The target was an RsiG-like domain-containing protein from Ferrimicrobium, possibly a single domain of it.

Target sequence: MDIDKGVSMADLRVQINEWLEEVDELVIGEAPIESLKTLRDSGRRLENSVSYARRVLQTRLDIATDLHAAGAESIVSVVTPHSNPAPLAERHVEVEIPEDDMVSAEAYLRLLVGGDRTHSLDLLDDSQLASYQARLQEGERTISGLRRQLHQRLDSLGSELVRRYQQHSVSGA

Starting minibinder sequence: RRRRRRRKLLRAFYLFRRRRGLRFRSEDQRKKILELMREFEEVVDNGGSPADVEAFFDEIIREIVRAEYR

Here is the predicted structure of the unmutated complex.
């Protein structure tokens, strides 16, 4: 149970860690079905925020890379390798991200990337831009790791819910 | 000098948008993003504050990600 103001503003990382611990303490095969559904629903919200944050980081990194290329010292940098093939499972089709979850993700991104939060890319010299790119790359790795941890547990919860539905369908017949 | 760097940032943003081949989910999203980019150009041309530049940059990125995510 979350308080709209305190927990969602505090730290997405803390919410994720608490959720991971709660799932890891569960004996999934023995948990009440309502507990499984509640954890899946909250985990999906966390995953949406993390996936949004990941996309923002990737977009910022791509633009910083293009900013380097637009410096016109390297003609060869016209083709930028994509860091993101589009796997079928990556996108939540038709899922809208609530405004509060988006705000929480952006607050976490400011903490994760650091960089006094108010420095504009147009004020950075080349050394500062390289440092910014490095921080974005590290942040993207961190976010991608958290996303994988969420997915692993969500898959386990989902598999058990499917198993119980299949048992219910057989019982009902 | 800042004006030149701001125009480089705007150009990088246009190159990213073109290279990415953004797929908008609606014409309203497309119009919103284009309006934000036009406002960003005005800030660049009129020498807006660094805070204004960063705010528009962040808002444009937000709307691009929302357009792809939805």
């Amino acid at each position: 149970m979350d308080i709209d103001k305190g927990v969602s503003m505090a730290d997405l990382r803390v919410q994720i860690n608490e959720w991971l611990e709660e799932v890891d303490e569960l004996v999934i095969g023995e948990a009440p079905i309502e507990s499984l559904k509640t954890l899946r629903d909250s985990g999906r919200r966390l995953e949406n925020s993390v996936s949004y944050a990941r996309r923002v980081l990737q977009t910022r990194l791509d633009i910083a890379t293009d900013l380097h290329a637009a410096g016109a010292e390297s003609i060869v940098s016209v083709v930028t390798p994509h860091s993101n093939p589009a796997p079928l499972a990556e996108r939540h089709v038709e899922v809208e991200i609530p405004e509060d979850d988006m705000v929480s993700a952006e607050a976490y991104l400011r903490l994760l990337v650091g960089g006094d939060r108010t420095h504009s890319l147009d004020l950075l010299d080349d050394s500062q831009l390289a440092s910014y790119q490095a921080r974005l790359q590290e942040g993207e790795r961190t976010i991608s790791g958290l996303r994988r941890q969420l997915h692993q547990r969500l898959d386990s919860l989902g598999s058990e819910l499917v198993r119980r539905y299949q048992q219910h369908s057989v019982s009902g017949a | 000098r800042r004006r030149r760097r701001r125009r480089k940032l705007l150009r990088a943003f246009y190159l990213f948008r073109r290279r990415r081949g953004l797929r908008f989910r609606s014409e309203d999203q497309r119009k919103k993003i284009l309006e934000l980019m036009r406002e960003f150009e005005e800030v660049v041309d009129n020498g807006g504050s660094p805070a204004d530049v960063e705010a528009f940059f962040d808002e444009i990125i937000r709307e691009i990600v929302r357009a792809e995510y939805r």

Every structure and outcome described here was predicted by computation, and none was measured in an experiment.

## Variant 1

Under the binder swaps A12I, R19K and R70Q, predicted binding was better than for the starting design. In helix 1, I12 lay against target D66 and L67 as alanine had, and its larger hydrophobic side chain may have filled that space more fully. K19 lost the arginine's salt bridge to target D66, while Q70, at the binder's tail, gave up one to target E96. The swaps could not be credited separately, and all three were carried forward as the running best.

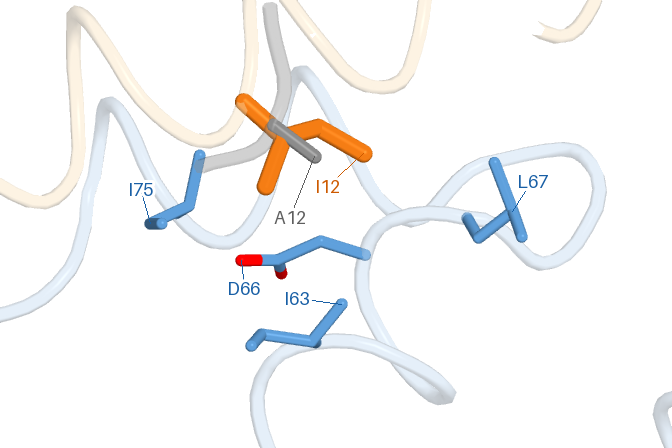
A12I near target I63, D66, L67 and I75, with the old side chain gray, the new one orange and target residues blue. These views use one predicted model apiece and draw its polar contacts as dashes; only those that persist from model to model count as bonds in the text.

## Variant 2

The variant with R2A, R20N and E68K preserved predicted binding at about the same level. In helix 1, A2 no longer reached target D122, and N20 lost a salt bridge to target D62. In helix 3, E68 had only grazed target R55 and T59, and lysine found no steady partner. The binder shifted and made new contacts, including one from its S49 to target D122, which may have offset the losses. The running best stayed.

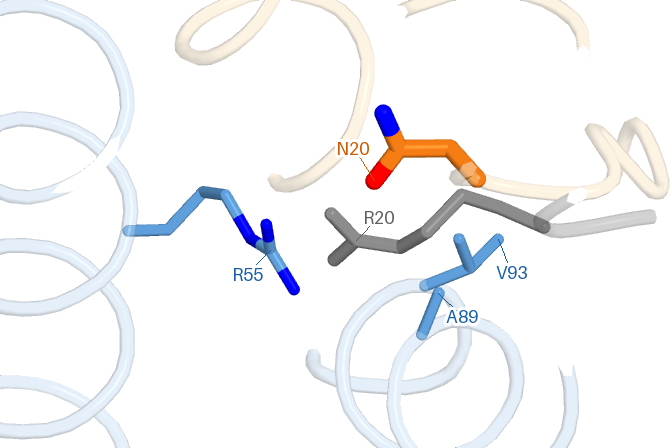
R20N with target R55, A89 and V93, the old binder superimposed on the new pose.

## Variant 3

With R5L and Y69L in place, the target was predicted to be engaged worse than by the running best. Binder R5, in helix 1, had rested on target L67 and D122 and hydrogen-bonded to the backbone of L121 and L124, bonds a leucine side chain cannot make. In helix 3, L69 still met target Y52 but lost the tyrosine's contact with I97. The pose shifted, and the swaps were discarded.

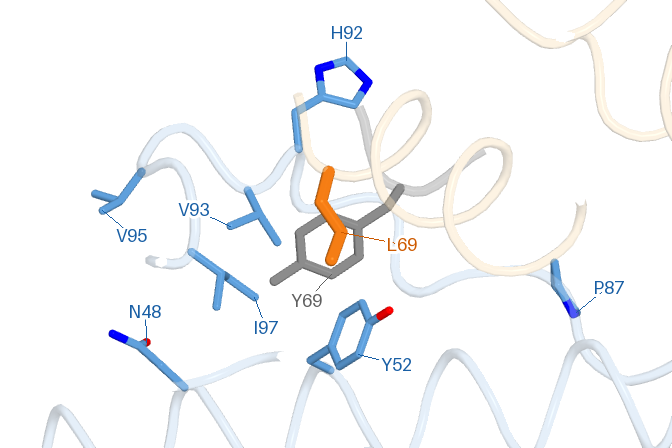
Y69L among target N48, Y52, P87, H92, V93, V95 and I97.

## Variant 4

Under K19D, R25F and E54I, predicted binding was far worse. Neither K19 in helix 1 nor R25 in a binder loop had held a steady contact. E54, in helix 3, had touched target S120 and hydrogen-bonded to the backbone of L121, which an isoleucine side chain could not do. The variant had no reliable pose, so the cause remained uncertain, and it was dropped.

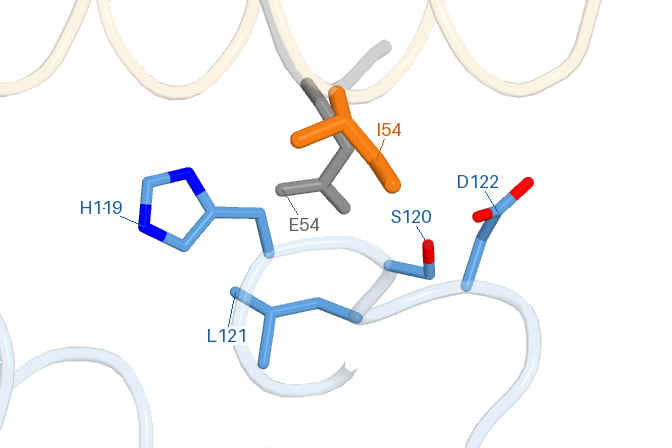
E54I beside target H119, S120, L121 and D122, the variant superimposed on the earlier design's pose.

## Variant 5

The swaps F16Q, P50A and V65I diminished predicted binding. Binder F16, in helix 1, had lain on target T59 and D62. In helix 3, P50 had met target L123, and V65 had nestled against Y52, R55 and V56. Losing an aromatic ring or crowding the valine's site could have hurt, but the variant could not be placed with confidence. None of the swaps was kept.

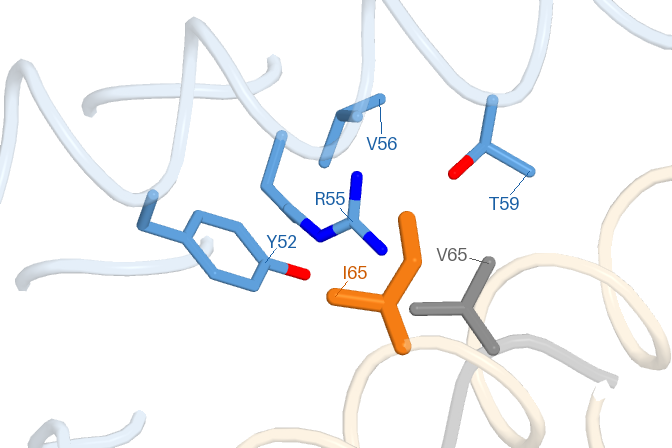
V65I beside target Y52, R55, V56 and T59.

## Variant 6

With L9V, F16Y and D58N in place, the variant was expected to engage the target worse than the running best did. In helix 1, V9 still touched target L67, and Y16 added a hydrogen bond to target D62. In helix 3, neutral N58 reduced a salt bridge with target R60 to a hydrogen bond, while binder R5 came away from target L67. These losses may have outweighed the new bond, and the variant was set aside.

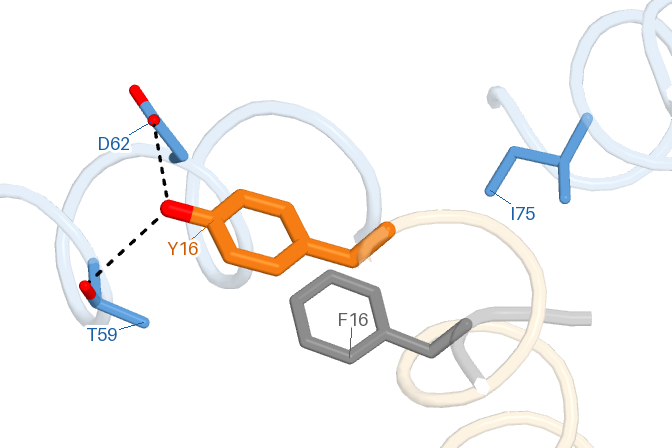
F16Y near target T59, D62 and I75.

## Variant 7

Under V53I and R62A, both in helix 3, computed binding was far worse. Binder V53 had sat against target D122, and R62 had formed a salt bridge with target E106. Alanine removed that charge pairing, a plausible cost, although the bulkier isoleucine could also have contributed. No dependable pose emerged, and the running best was retained.

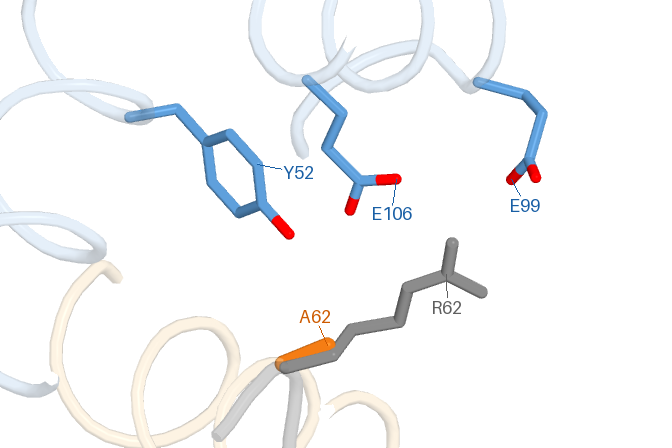
R62A with target Y52, E99 and E106.

## Variant 8

The variant carrying F16H, P50S and I64L showed enhanced predicted binding. In helix 1, H16 left the phenylalanine's partners, target T59 and D62, to lie on I63 and hydrogen-bond to D66. In helix 3, S50 kept the contact with target L123 and added a hydrogen bond to D122, while L64 had no steady partner. Binder K8 also gained a bond to the backbone of target A69. Compact hydrogen-bond donors plausibly suited the two aspartates, though no swap was tested alone. All three entered the running best.

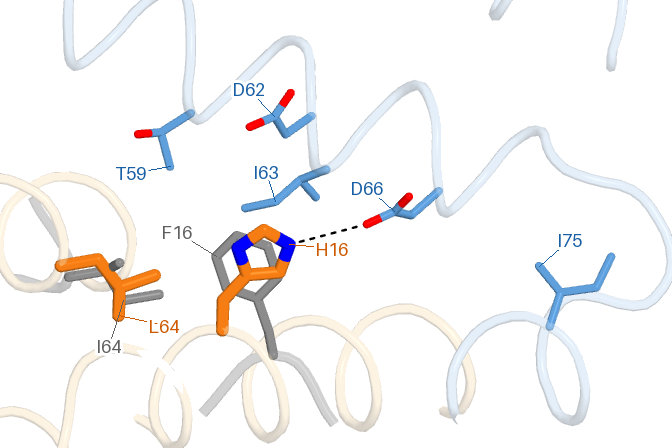
F16H and I64L with target T59, D62, I63, D66 and I75.

## Variant 9

With H16N, D58G and R62E in place, modelled engagement of the target was far worse than for the running best. In helix 1, N16 lost the bond to target D66 and only brushed T59 and I63. In helix 3, G58 gave up the salt bridge to target R60, and E62 put a negative charge beside target E106, probably turning attraction into repulsion. Glycine may also have loosened the helix. The swaps were rejected.

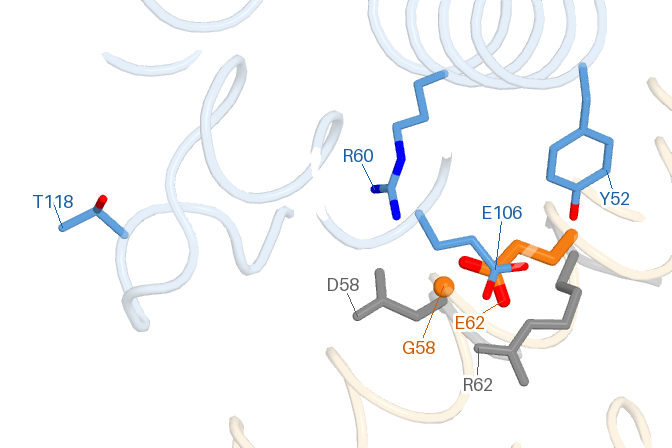
R62E and D58G with target Y52, R60, E106 and T118.

## Variant 10

Under R6K and S50L, predicted binding was far worse. In helix 1, lysine kept its positive charge but did not reproduce the arginine's salt bridge to target D122. In helix 3, L50 abandoned target D122 and L123 for L121, L124 and Y132, with a backbone hydrogen bond to H119. The binder shifted, and its R5 and K8 lost bonds to the target backbone. The new hydrophobic contacts apparently did not compensate, and neither swap was kept.

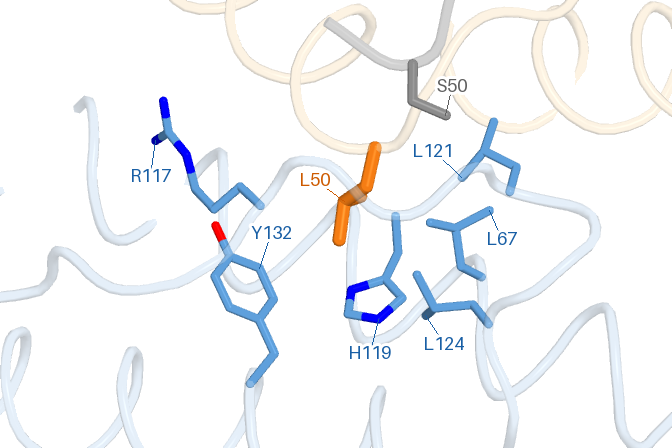
S50L with target L67, R117, H119, L121, L124 and Y132, the old binder superimposed on the new pose.

## Variant 11

The swaps R11Q, L15V and S50K diminished modelled binding. In helix 1, positions previously without steady partners now reached the target, Q11 at I75 and V15 at V79. In helix 3, K50 still touched target L123 but lost the serine's bond to D122. Binder K8 traded its backbone bonds to target L67 and A69 for one to A70. The added contacts seemed a poor exchange, and the running best stood.

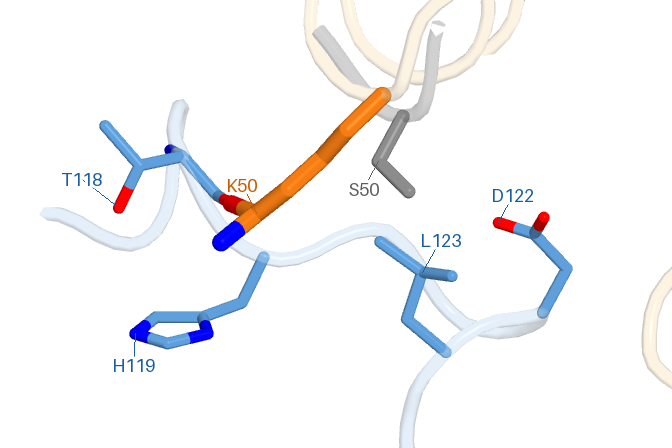
S50K beside target T118, H119, D122 and L123.

## Variant 12

With K8W, R20T and E68L in place, the target was predicted to be engaged far worse than by the running best. In helix 1, W8 lay on target A70 and I75 but lost the lysine's backbone bonds to L67 and A69. T20 removed a positive charge from near target R55 yet made no steady contact. In helix 3, L68 replaced a salt bridge to target R55 with nonpolar contact on R55 and R91. Since E68K and R20N had been tolerated on an earlier design, suspicion fell on K8W, without proof. The variant was dropped.

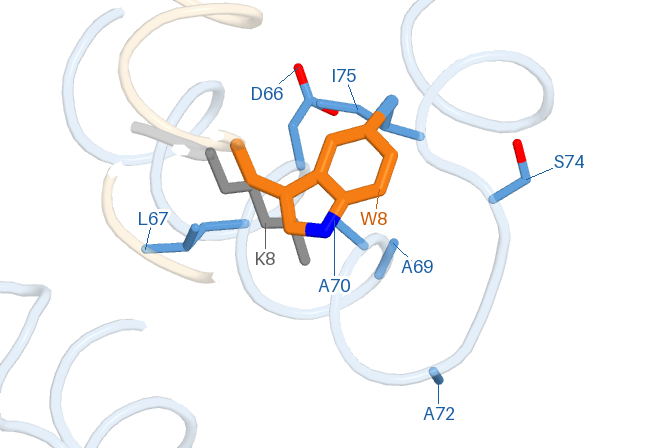
K8W with target D66, L67, A69, A70, A72, S74 and I75.

## Variant 13

Under R1Y and R23Y, predicted binding was essentially unaffected. At the binder's N terminus, R1 had only skimmed target D126, and Y1 had no steady partner. In helix 1, Y23 settled on target L88, which arginine had hardly reached. Elsewhere, binder D58 gained a salt bridge to target R110 and binder R66 lost one to target E96. Both swapped positions appeared peripheral, and the running best did not change.

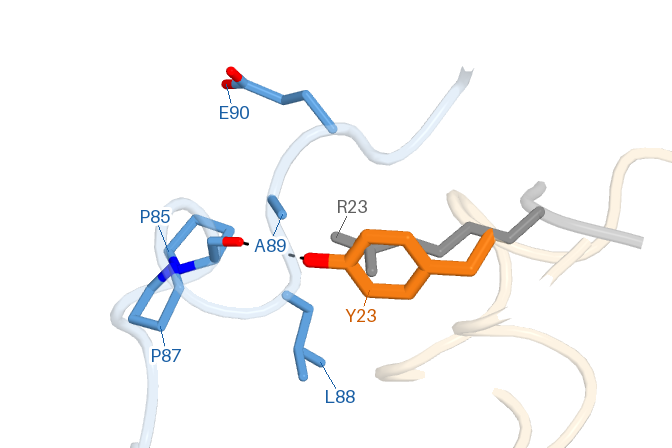
R23Y near target P85, P87, L88, A89 and E90.

## Variant 14

The variant with R5P, E68Q and Y69G had greatly diminished predicted binding. Proline, which tends to disrupt helices, removed the helix 1 arginine's contacts with target L67, D122, L124 and D126. In helix 3, Q68 held target R55 by a hydrogen bond instead of a salt bridge, and G69 lost the ring that had covered target Y52 and I97. The pose moved, as it had when positions 5 and 69 last changed together, suggesting that one or both anchored the binder. The swaps were discarded.

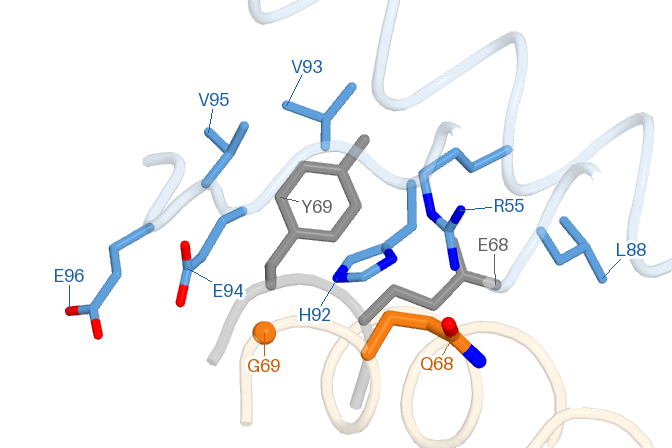
Y69G and E68Q with target R55, L88, H92, V93, E94, V95 and E96.

## Variant 15

With F13L and F57L in place, the target was predicted to be engaged better than by the running best. In helix 1, L13 kept the contact with target I63. In helix 3, L57 stayed on target L121 but let go of I63, and binder I61 newly reached target V56. Smaller, more flexible side chains may have let the helices settle against this hydrophobic patch, although the contacts alone did little to explain the gain. Both swaps joined the running best.

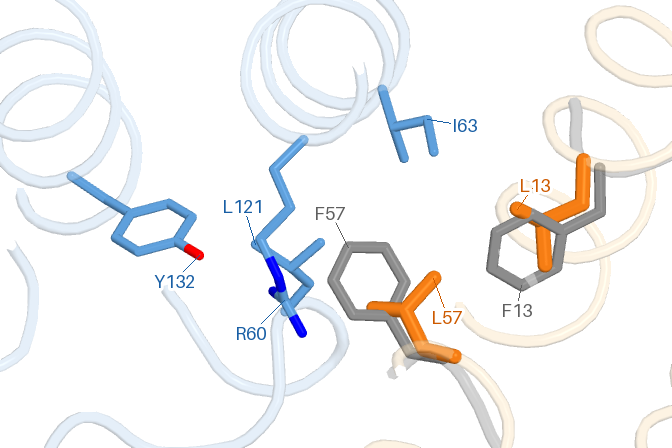
F57L and F13L with target R60, I63, L121 and Y132.

## Variant 16

Under I12W, H16Y and E68W, computed binding was worse. In helix 1, W12 hydrogen-bonded to target D66 and reached D62 and V78, but left L67. Y16 touched target V78 in place of the histidine's partners, D62, I63 and D66. In helix 3, W68 lost the salt bridge to target R55. Binder L13 also came off target I63, suggesting that the larger rings crowded this patch. The variant was not adopted.

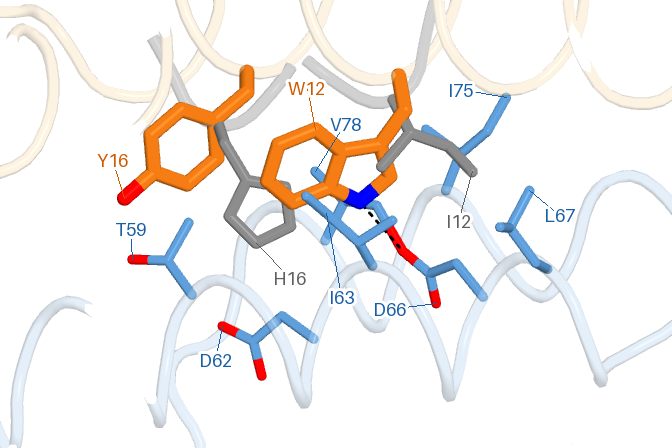
I12W and H16Y with target T59, D62, I63, D66, L67, I75 and V78.

## Variant 17

The helix 3 swaps V53F and Y69G diminished predicted binding. F53 touched target D122 just as valine had. Y69 had lain across target S51, Y52 and I97 and hydrogen-bonded to the backbone of S51 and Y52, all of which glycine lost. Binder K8 also lost its bonds to the target backbone. Removing the tyrosine was a likely cost, though it was never tested alone, and the running best remained.

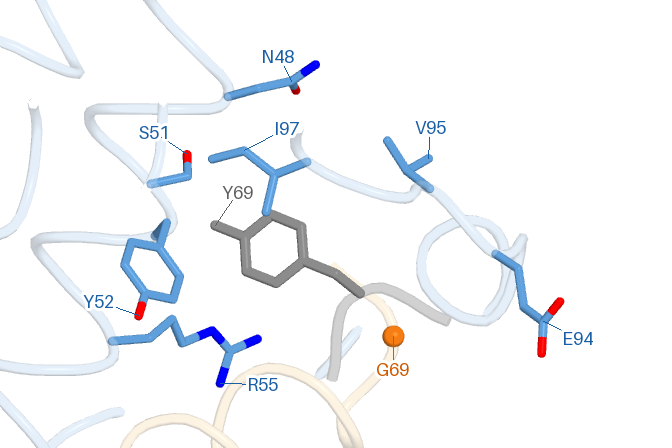
Y69G with target N48, S51, Y52, R55, E94, V95 and I97.

## The best design

Variant 15 was the overall best, carrying A12I, F13L, F16H, R19K, P50S, F57L, I64L and R70Q. Its predicted binding was far better than that of the starting design, and its interface was modelled with confidence.

Final sequence: RRRRRRRKLLRILYLHRRKRGLRFRSEDQRKKILELMREFEEVVDNGGSSADVEAFLDEIIRELVRAEYQ

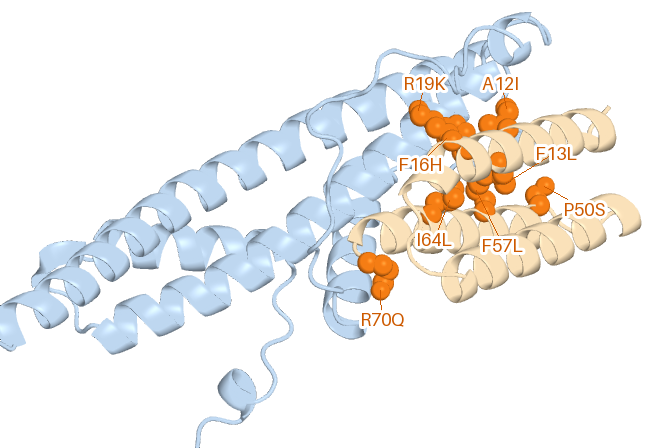
The whole final complex, with the target pale blue, the binder pale orange and side chains that differ from the start as orange spheres.

## What the predictions favored

Binder helices 1 and 3 carried the interface. At its center, the predictions favored medium-sized aliphatic side chains: I12, L13, L57, I61 and V65, covering target Y52, V56, I63, L67 and L121. Histidine suited binder position 16 beside target D66, and a small serine suited position 50 beside target D122 and L123.

Around that center, they favored long, basic side chains at binder positions 5, 6 and 8, with R5 and K8 bonding to the target backbone and R6 pairing with target D122. They also favored binder D58 opposite target R60, binder R62 opposite target E106, and an aromatic Y69 over target Y52 and I97. Binder E68 paired with target R55, though one variant tolerated its loss.

Changes to avoid, by these predictions, included tryptophan at binder position 8 or 12, tyrosine at 16, larger residues at 50 or 53, and any loss of R5, D58, R62 or Y69. Because every variant combined swaps, each of these preferences remained an inference.